# Reading mutations in a minibinder against a Flavihumibacter cupin

The target is a cupin type-2 domain-containing protein from Flavihumibacter.

Target sequence: MLHLNDIPAKEFLPGLFGKMLHGESSTLGVWEIRKGAVIPEHSHVNEQITYITEGELQMTIGGKTTVFGPGNVQVIPPNVPHSGLALTDCRVIDSWTPVREAYR

Starting binder: GISFEEFLRRFGSTNLRQIKEHIRRNAGSEEAKAEYALRIFYPFVKEEDPRGRRLAEEVERKGERDPDRILEYYARYVYELRYN

This is the structural model for those sequences.
Amino acid sequence: MLHLNDIPAKEFLPGLFGKMLHGESSTLGVWEIRKGAVIPEHSHVNEQITYITEGELQMTIGGKTTVFGPGNVQVIPPNVPHSGLALTDCRVIDSWTPVREAYR
Amino acid sequence: GISFEEFLRRFGSTNLRQIKEHIRRNAGSEEAKAEYALRIFYPFVKEEDPRGRRLAEEVERKGERDPDRILEYYARYVYELRYN
């Protein structure tokens, strides 16, 4: 059993701090995102599920822009382009299936 | 689809404006802005997207250090993601 406090955070992008837990088939990412941080538009083969636990995160998914707040959940299908802009400090949980190799 | 020129006008007045504002607030020199723009673009090369890798290699080959020009390459990458 692991505790999040025992997982070191890494700055994956400016203002984007993540803790990654890789299983055999999936990755769980726990993000702390500073206000104003940009998540550049990108796509990947992984299906992603995004869960906003704190703050307001502006997301563009498949070209459509929406502001996600606490409690909002979203499935991002494989290969769908998406981006983010943190309107406040945010806490976000992502899952990827299969494992997100780029974050190892 | 739309042309890259039309896309750039739309993207430049929305998402790209927000990115430029974020960089301006967080980088105090033209060199720091260029470095920040490259860091926004760089992670997608590591995800092994041939489209992103090709554009990143061109930025490096040209020695591009103008933040606005680097971000135009990012806009080209987003265009390819959405329309190709």
């Amino acid at each position: 059993m692991l505790h999040l406090n025992d997982i070191p955070a890494k700055e994956f992008l400016p203002g984007l701090f993540g803790k990654m837990l890789h299983g055999e088939s999936s990755t769980l990412g726990v993000w702390e995102i500073r206000k104003g941080a940009v998540i550049p538009e990108h796509s990947h083969v992984n299906e992603q599920i995004t869960y906003i636990t704190e703050g307001e995160l502006q997301m563009t998914i498949g070209g459509k822009t929406t502001v996600f707040g606490p409690g909002n959940v979203q499935v991002i299908p494989p290969n769908v382009p998406h981006s983010g802009l943190a309107l406040t400090d945010c806490r976000v949980i992502d899952s990827w299936t299969p494992v997100r190799e780029a974050y190892r | 689809g739309i042309s890259f020129e039309e896309f750039l006008r739309r993207f430049g007045s929305t998402n790209l404006r927000q990115i430029k504002e974020h960089i301006r607030r967080n980088a105090g020199s033209e060199e720091a802005k260029a470095e920040y723009a490259l860091r926004i673009f760089y992670p997608f090369v590591k995800e092994e997207d041939p489209r992103g890798r090709r554009l990143a290699e061109e930025v490096e080959r040209k020695g591009e250090r103008d933040p606005d020009r680097i971000l135009e390459y990012y806009a080209r990458y987003v265009y390819e993601l959405r329309y190709n």

All structures here, and all verdicts on whether binding rises, falls or holds, are computed rather than measured.

## I40H+E47R

Would I40H+E47R outcompete the starting design for the target?

Prediction: No, plausibly it would lose badly.

The binder's Ile40 rests against target Pro40, while its Glu47 has no steady partner. The variant yields no reliable complex, perhaps because polar histidine suits the proline's nonpolar ring poorly. The starting design remains the parent.

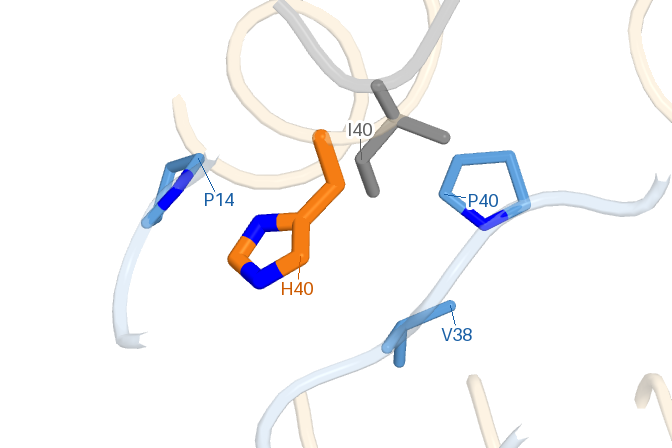
I40H beside target Pro14, Val38 and Pro40, with the old side chain gray, the new one orange and target residues blue. Each close-up shows one of several predicted models, with close polar atoms joined by dashes; the description keeps to bonds found in a majority of the models.

## E30P+V45M

How would you characterise the binding of E30P+V45M?

Prediction: Greatly improved.

Neither position touches the target steadily, before or after. The binder's Phe41 gains contact with target Pro40, but that hardly explains so large a gain. This variant becomes the parent.

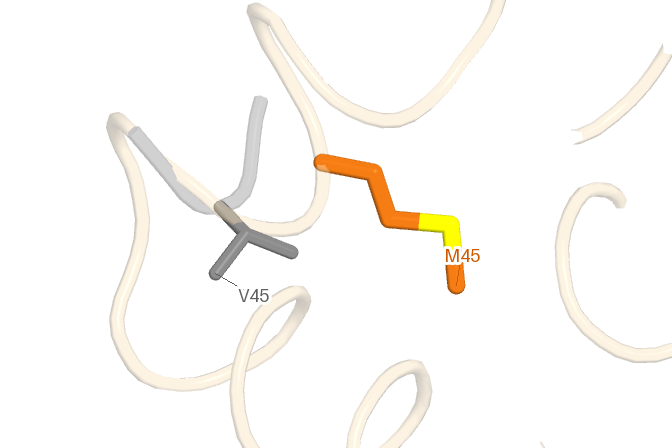
V45M, with the old binder laid onto the new pose and no target residue close enough to draw.

## I40F+V78E

Would I40F+V78E strengthen the binder's grip?

Prediction: No, it weakens the grip sharply.

The parent's Ile40 nestles against target Pro14, Val38 and Pro40, and its Val78 touches target Glu41. No dependable pose emerges: phenylalanine may crowd the first site, and glutamate may repel Glu41.

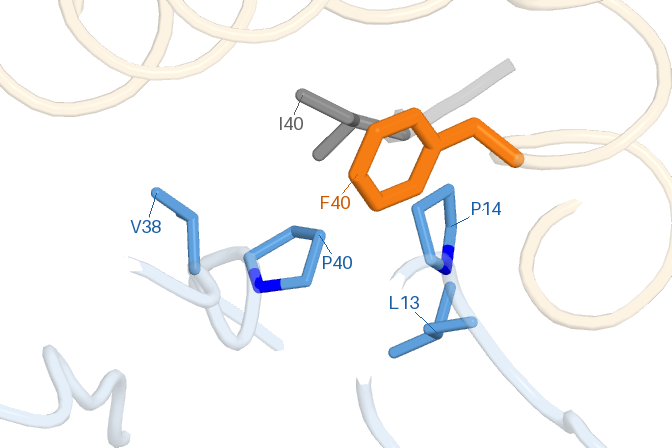
I40F near target Leu13, Pro14, Val38 and Pro40.

## Q18K+Y36D+L81M

Does Q18K+Y36D+L81M improve, impair or maintain binding?

Prediction: It likely impairs it severely.

The binder's Lys18 lacks the hydrogen bond Gln18 makes to target Gln58. Asp36 and Met81 keep their predecessors' partners, but binder His22 and Ile40 leave target Val38, and Arg39 leaves target Pro14, suggesting looser packing.

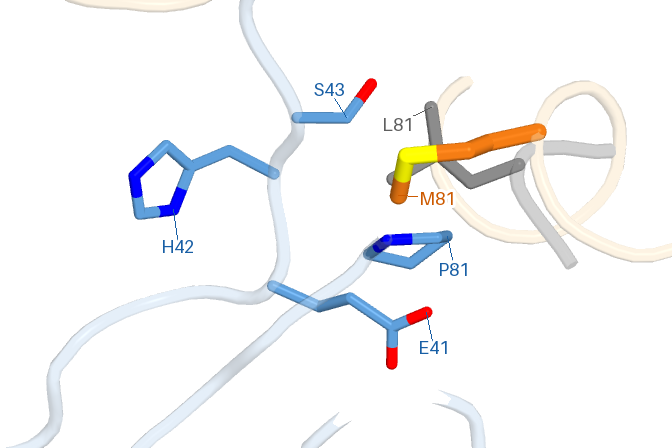
L81M near target Glu41, His42, Ser43 and Pro81.

## N26S+D66S

Does binding get worse or better with N26S+D66S?

Prediction: Much worse, most likely.

Neither binder position, one helical and one in a loop, holds a steady target contact in either design. The interface offers no explanation.

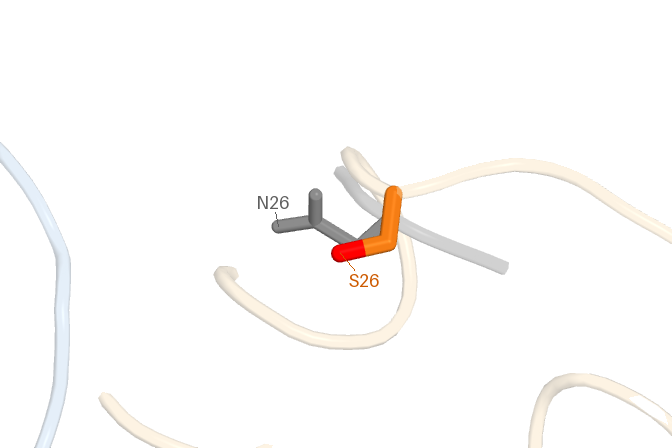
N26S, with no target residue close enough to draw.

## P43Y+F44Y+E48D

Would P43Y+F44Y+E48D outcompete the parent?

Prediction: No, plausibly it would fall far behind.

The binder's Tyr43 reaches beyond target Leu13 to Phe12, Ala102 and Tyr103. Tyr44 hydrogen-bonds to target Tyr103, and Asp48 preserves the salt bridge to target Arg100. Yet binder Gln18, Ile40 and Phe41 lose contacts with target Gln58, Val38 and Pro40, respectively, so local gains may cost fit elsewhere.

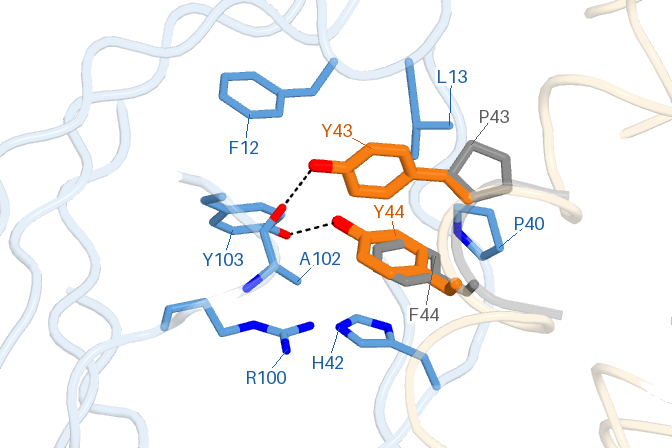
P43Y and F44Y near target Phe12, Leu13, His42 and Tyr103.

## P43I+D68A

What is the binding outcome of P43I+D68A?

Prediction: Heavily impaired binding.

The binder's Ile43 trades target Leu13 for Phe12 and Tyr103, while position 68 stays off the interface. Hydrogen bonds form to the target backbone at Glu11 and Pro14, but contacts with its Gln58, Gly36 and Val38 are lost. Neither mutation can be singled out.

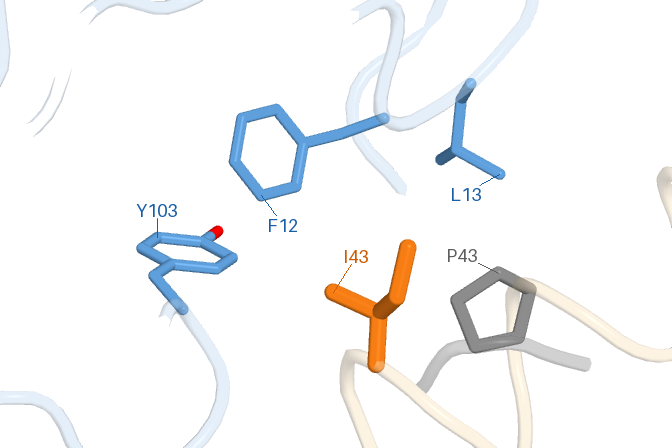
P43I near target Phe12, Leu13 and Tyr103.

## Q18H+R82V

Would Q18H+R82V tighten the hold on the target?

Prediction: No, it loosens it greatly.

The parent's Gln18 hydrogen-bonds to target Gln58, and its Arg82 forms a salt bridge with target Glu41. Valine cannot supply that charge, which may be why the variant has no convincing placement.

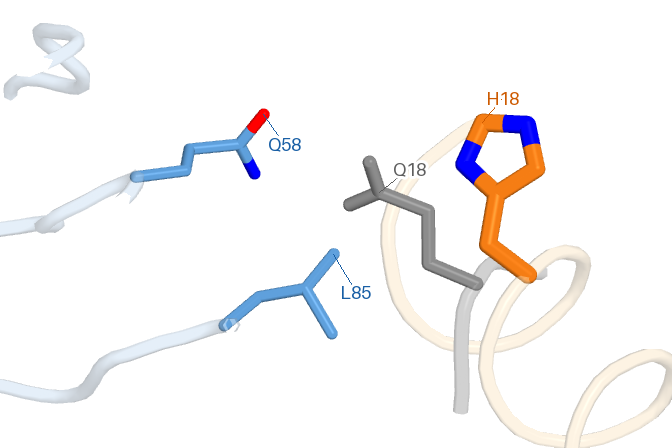
Q18H near target Gln58 and Leu85, with the variant laid onto the parent's pose.

## Q18W+F44Y+Y77W

Is binding improved, impaired or maintained by Q18W+F44Y+Y77W?

Prediction: Likely much impaired.

The parent's Phe44 lies against target Leu13, Pro40 and His42, while its Tyr77 only grazes target Glu41 and His42. All three replacements add bulk, and crowding could explain why the pose becomes uncertain.

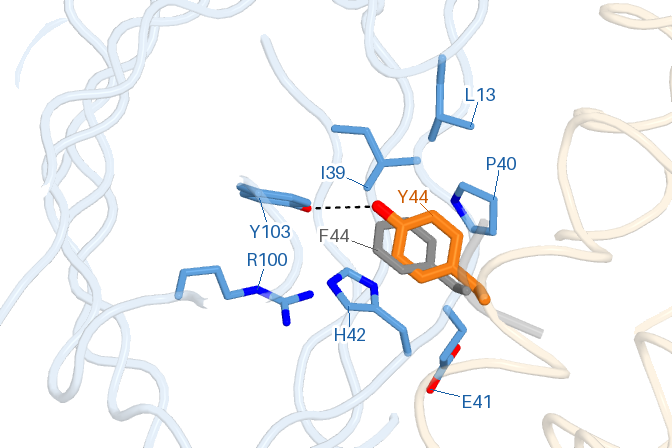
F44Y near target Leu13, Pro40, His42 and Tyr103.

## Y36E+F44I

Can you tell whether Y36E+F44I binds worse or better?

Prediction: Far worse, most likely.

The binder loses two aromatic rings, including the one Tyr36 sets against target Pro14. No trustworthy complex results, possibly because a charged glutamate and a smaller isoleucine cover these nonpolar surfaces poorly.

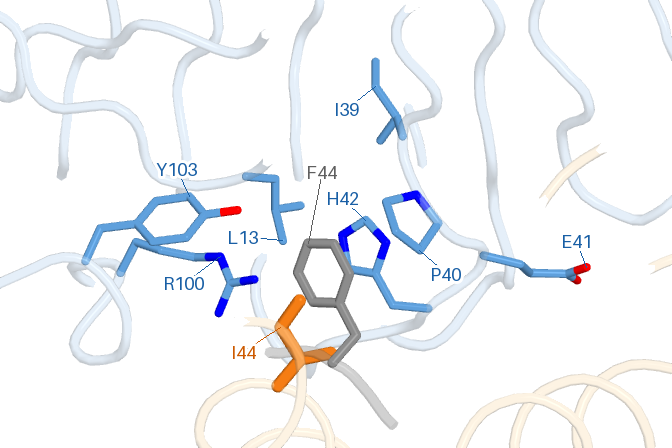
F44I near target Leu13, Pro40 and His42.

## Y36V+F41L

Would Y36V+F41L beat the parent to the target?

Prediction: No, plausibly it would lose by a wide margin.

The binder's Leu41 still meets target Pro40, but Val36 no longer holds target Pro14, and Ile19 slips off target Val38. Position 36 may need reach as well as nonpolar character.

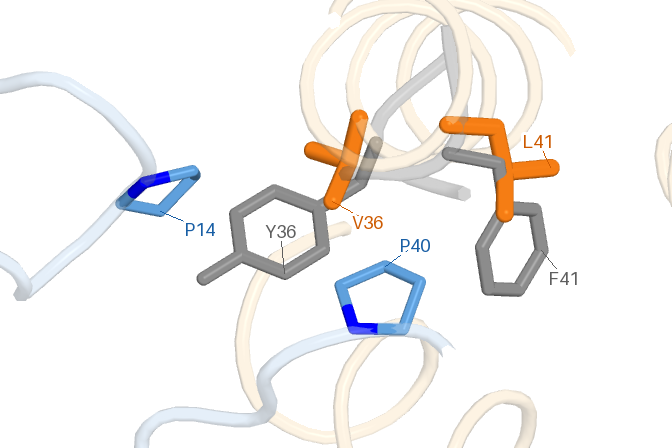
Y36V and F41L near target Pro14 and Pro40.

## H22Y+F44Y+Y77F

How is binding affected by H22Y+F44Y+Y77F?

Prediction: It is strongly impaired.

The binder's Tyr22 lacks His22's hydrogen bond to the backbone of target Gly36, Phe77 only brushes the target, and Ile40 loses target Val38. Tyr44 again bonds to target Tyr103, apparently without compensating.

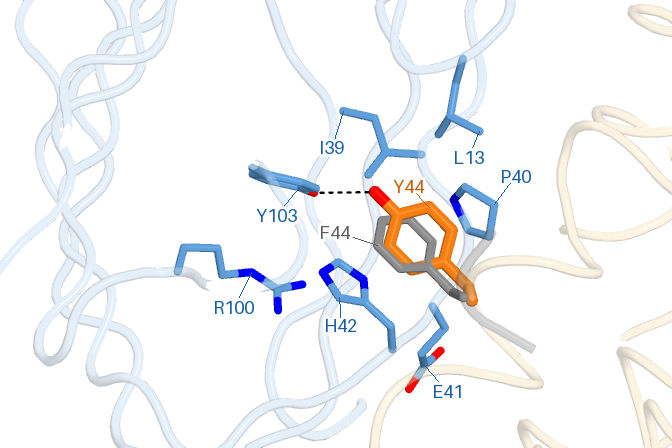
F44Y near target Leu13, Pro40, His42 and Tyr103.

## F44V+V78L

Would F44V+V78L strengthen the grip?

Prediction: No, it weakens it considerably.

The binder's Leu78 still touches target Glu41, but the short Val44 loses target Leu13. Contacts with target Gln58, Val38 and Pro81 also go, suggesting that phenylalanine's ring may help seat the whole binder.

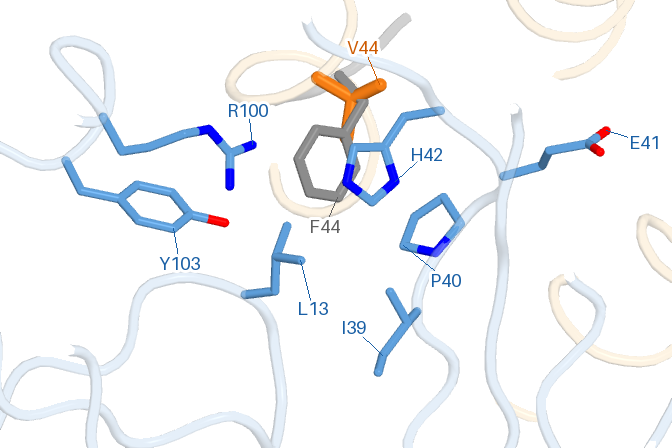
F44V near target Leu13, Pro40 and His42.

## I40Q+R82K

Would you estimate that I40Q+R82K improves, impairs or maintains binding?

Prediction: It likely impairs it greatly.

The binder's Lys82 keeps a positive charge for target Glu41, though with less reach than arginine. Gln40 brings a polar amide to a nonpolar patch. Either could account for the lack of a credible pose.

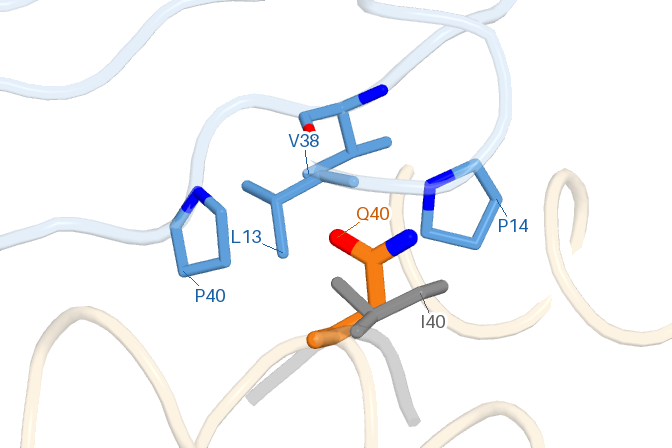
I40Q near target Leu13, Pro14, Val38 and Pro40.

## Y36D+V78N

Is binding worse or better with Y36D+V78N?

Prediction: Substantially worse, most likely.

Small polar side chains replace the binder residues lying against target Pro14 and Glu41. The variant cannot be placed with confidence, perhaps because too little nonpolar contact remains.

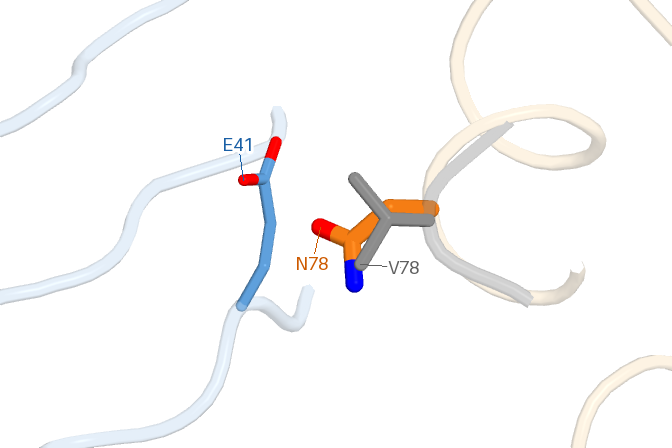
V78N near target Glu41, with the variant laid onto the parent's pose.

## R39F+I40V+E48A

Would R39F+I40V+E48A outcompete the parent?

Prediction: No, plausibly it would trail far behind.

The binder swaps the arginine touching target Pro14 for a rigid ring, shortens Ile40 and loses the charge that pairs with target Arg100. No reliable pose remains, and any of the three could contribute.

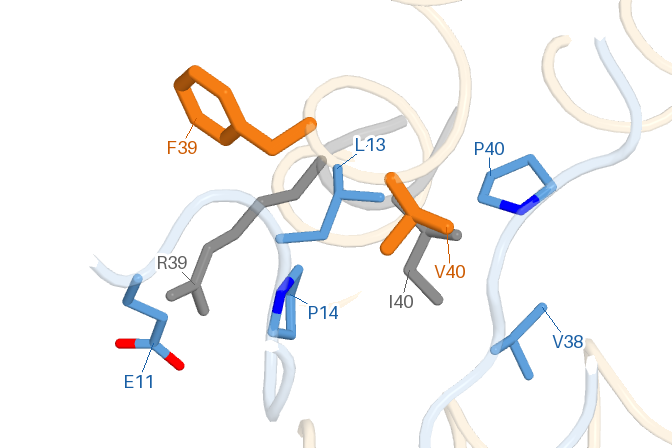
R39F and I40V near target Glu11, Pro14, Val38 and Pro40.

## P43G+E48K

How would you describe the binding of P43G+E48K?

Prediction: Severely impaired.

Glycine leaves the binder no side chain for target Leu13, while Lys48 puts a positive charge where glutamate pairs with target Arg100. Repulsion could explain why no clear binding mode appears.

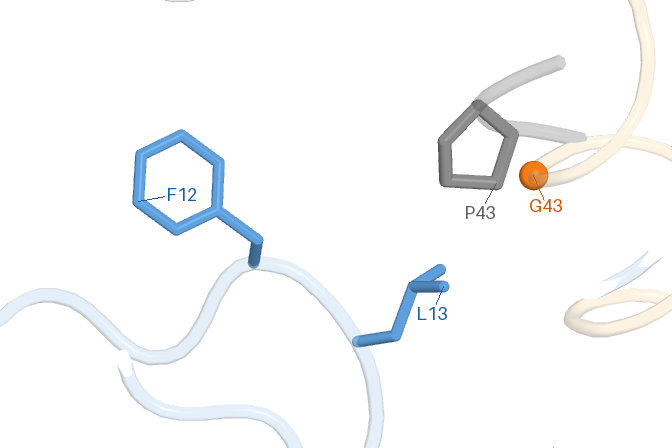
P43G near target Phe12 and Leu13, with the variant laid onto the parent's pose.

## F11R+P43I+M45V

Would F11R+P43I+M45V strengthen the binder's hold?

Prediction: Yes, it strengthens it greatly.

The binder's Ile43 meets target Phe12 and Tyr103, adding a backbone hydrogen bond to the latter. Binder Asn15 now bonds to the backbone of target Ile39 and Glu41, although the bonds to target Gln58 and Gly36 disappear.

Positions 11 and 45 make no steady target contact. Since P43I loses alongside D68A, the gain belongs to this combination, which becomes the parent.

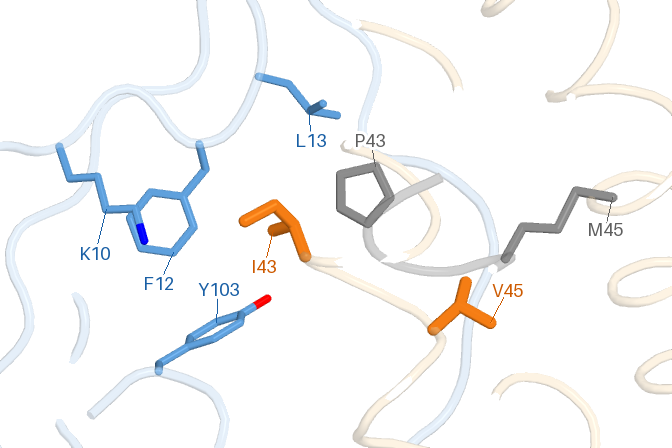
P43I and M45V, shown with target Lys10, Phe12, Leu13 and Tyr103.

## N15Q+F44Y

Does N15Q+F44Y improve, impair or maintain binding?

Prediction: It likely impairs it sharply.

The binder's Gln15 loses both of Asn15's backbone hydrogen bonds, perhaps because it is too long. Tyr44 gives up target Leu16, and Ile43 parts from target Tyr103. New contacts with target Leu13, Pro14 and Pro40 apparently cannot compensate.

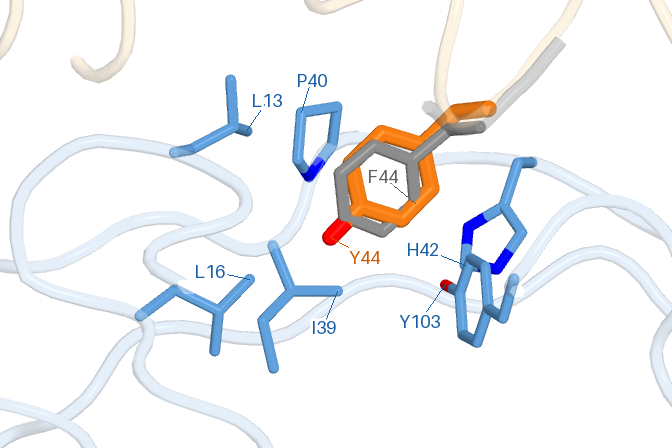
F44Y near target Leu13, Leu16, Pro40 and His42.

## The resulting design and the target's preferences

The best design carries F11R+E30P+P43I, with position 45 back to valine. It is predicted to bind far better than the start.

Final binder: GISFEEFLRRRGSTNLRQIKEHIRRNAGSPEAKAEYALRIFYIFVKEEDPRGRRLAEEVERKGERDPDRILEYYARYVYELRYN

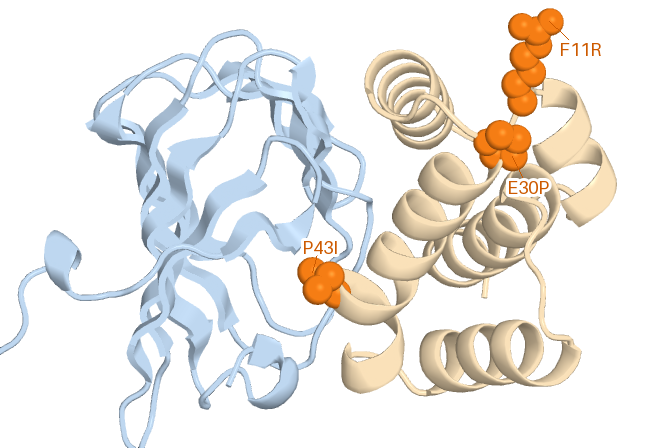
The final complex, with the target pale blue, the binder pale orange and side chains that differ from the start as orange spheres.

Because mutations always come in groups, single-position preferences are inferences. The predictions favor a nonpolar core over target Leu13, Pro14, Val38 and Pro40, supplied by binder Ile19, Tyr36, Ile40 and Phe44. Binder Leu81 covers target His42 and Pro81, and Ile43, in the right company, reaches target Phe12 and Tyr103.

Around that core, they favor a short amide at binder position 15 for the target backbone, glutamate at 48 for target Arg100 and arginine at 82 for target Glu41.

They disfavor shrinking Tyr36, resizing Ile40 or making it polar, and removing either salt bridge. Every variant replacing Phe44, even with tyrosine, fares worse. Additional contacts seem to help only when the binder's core stays well seated.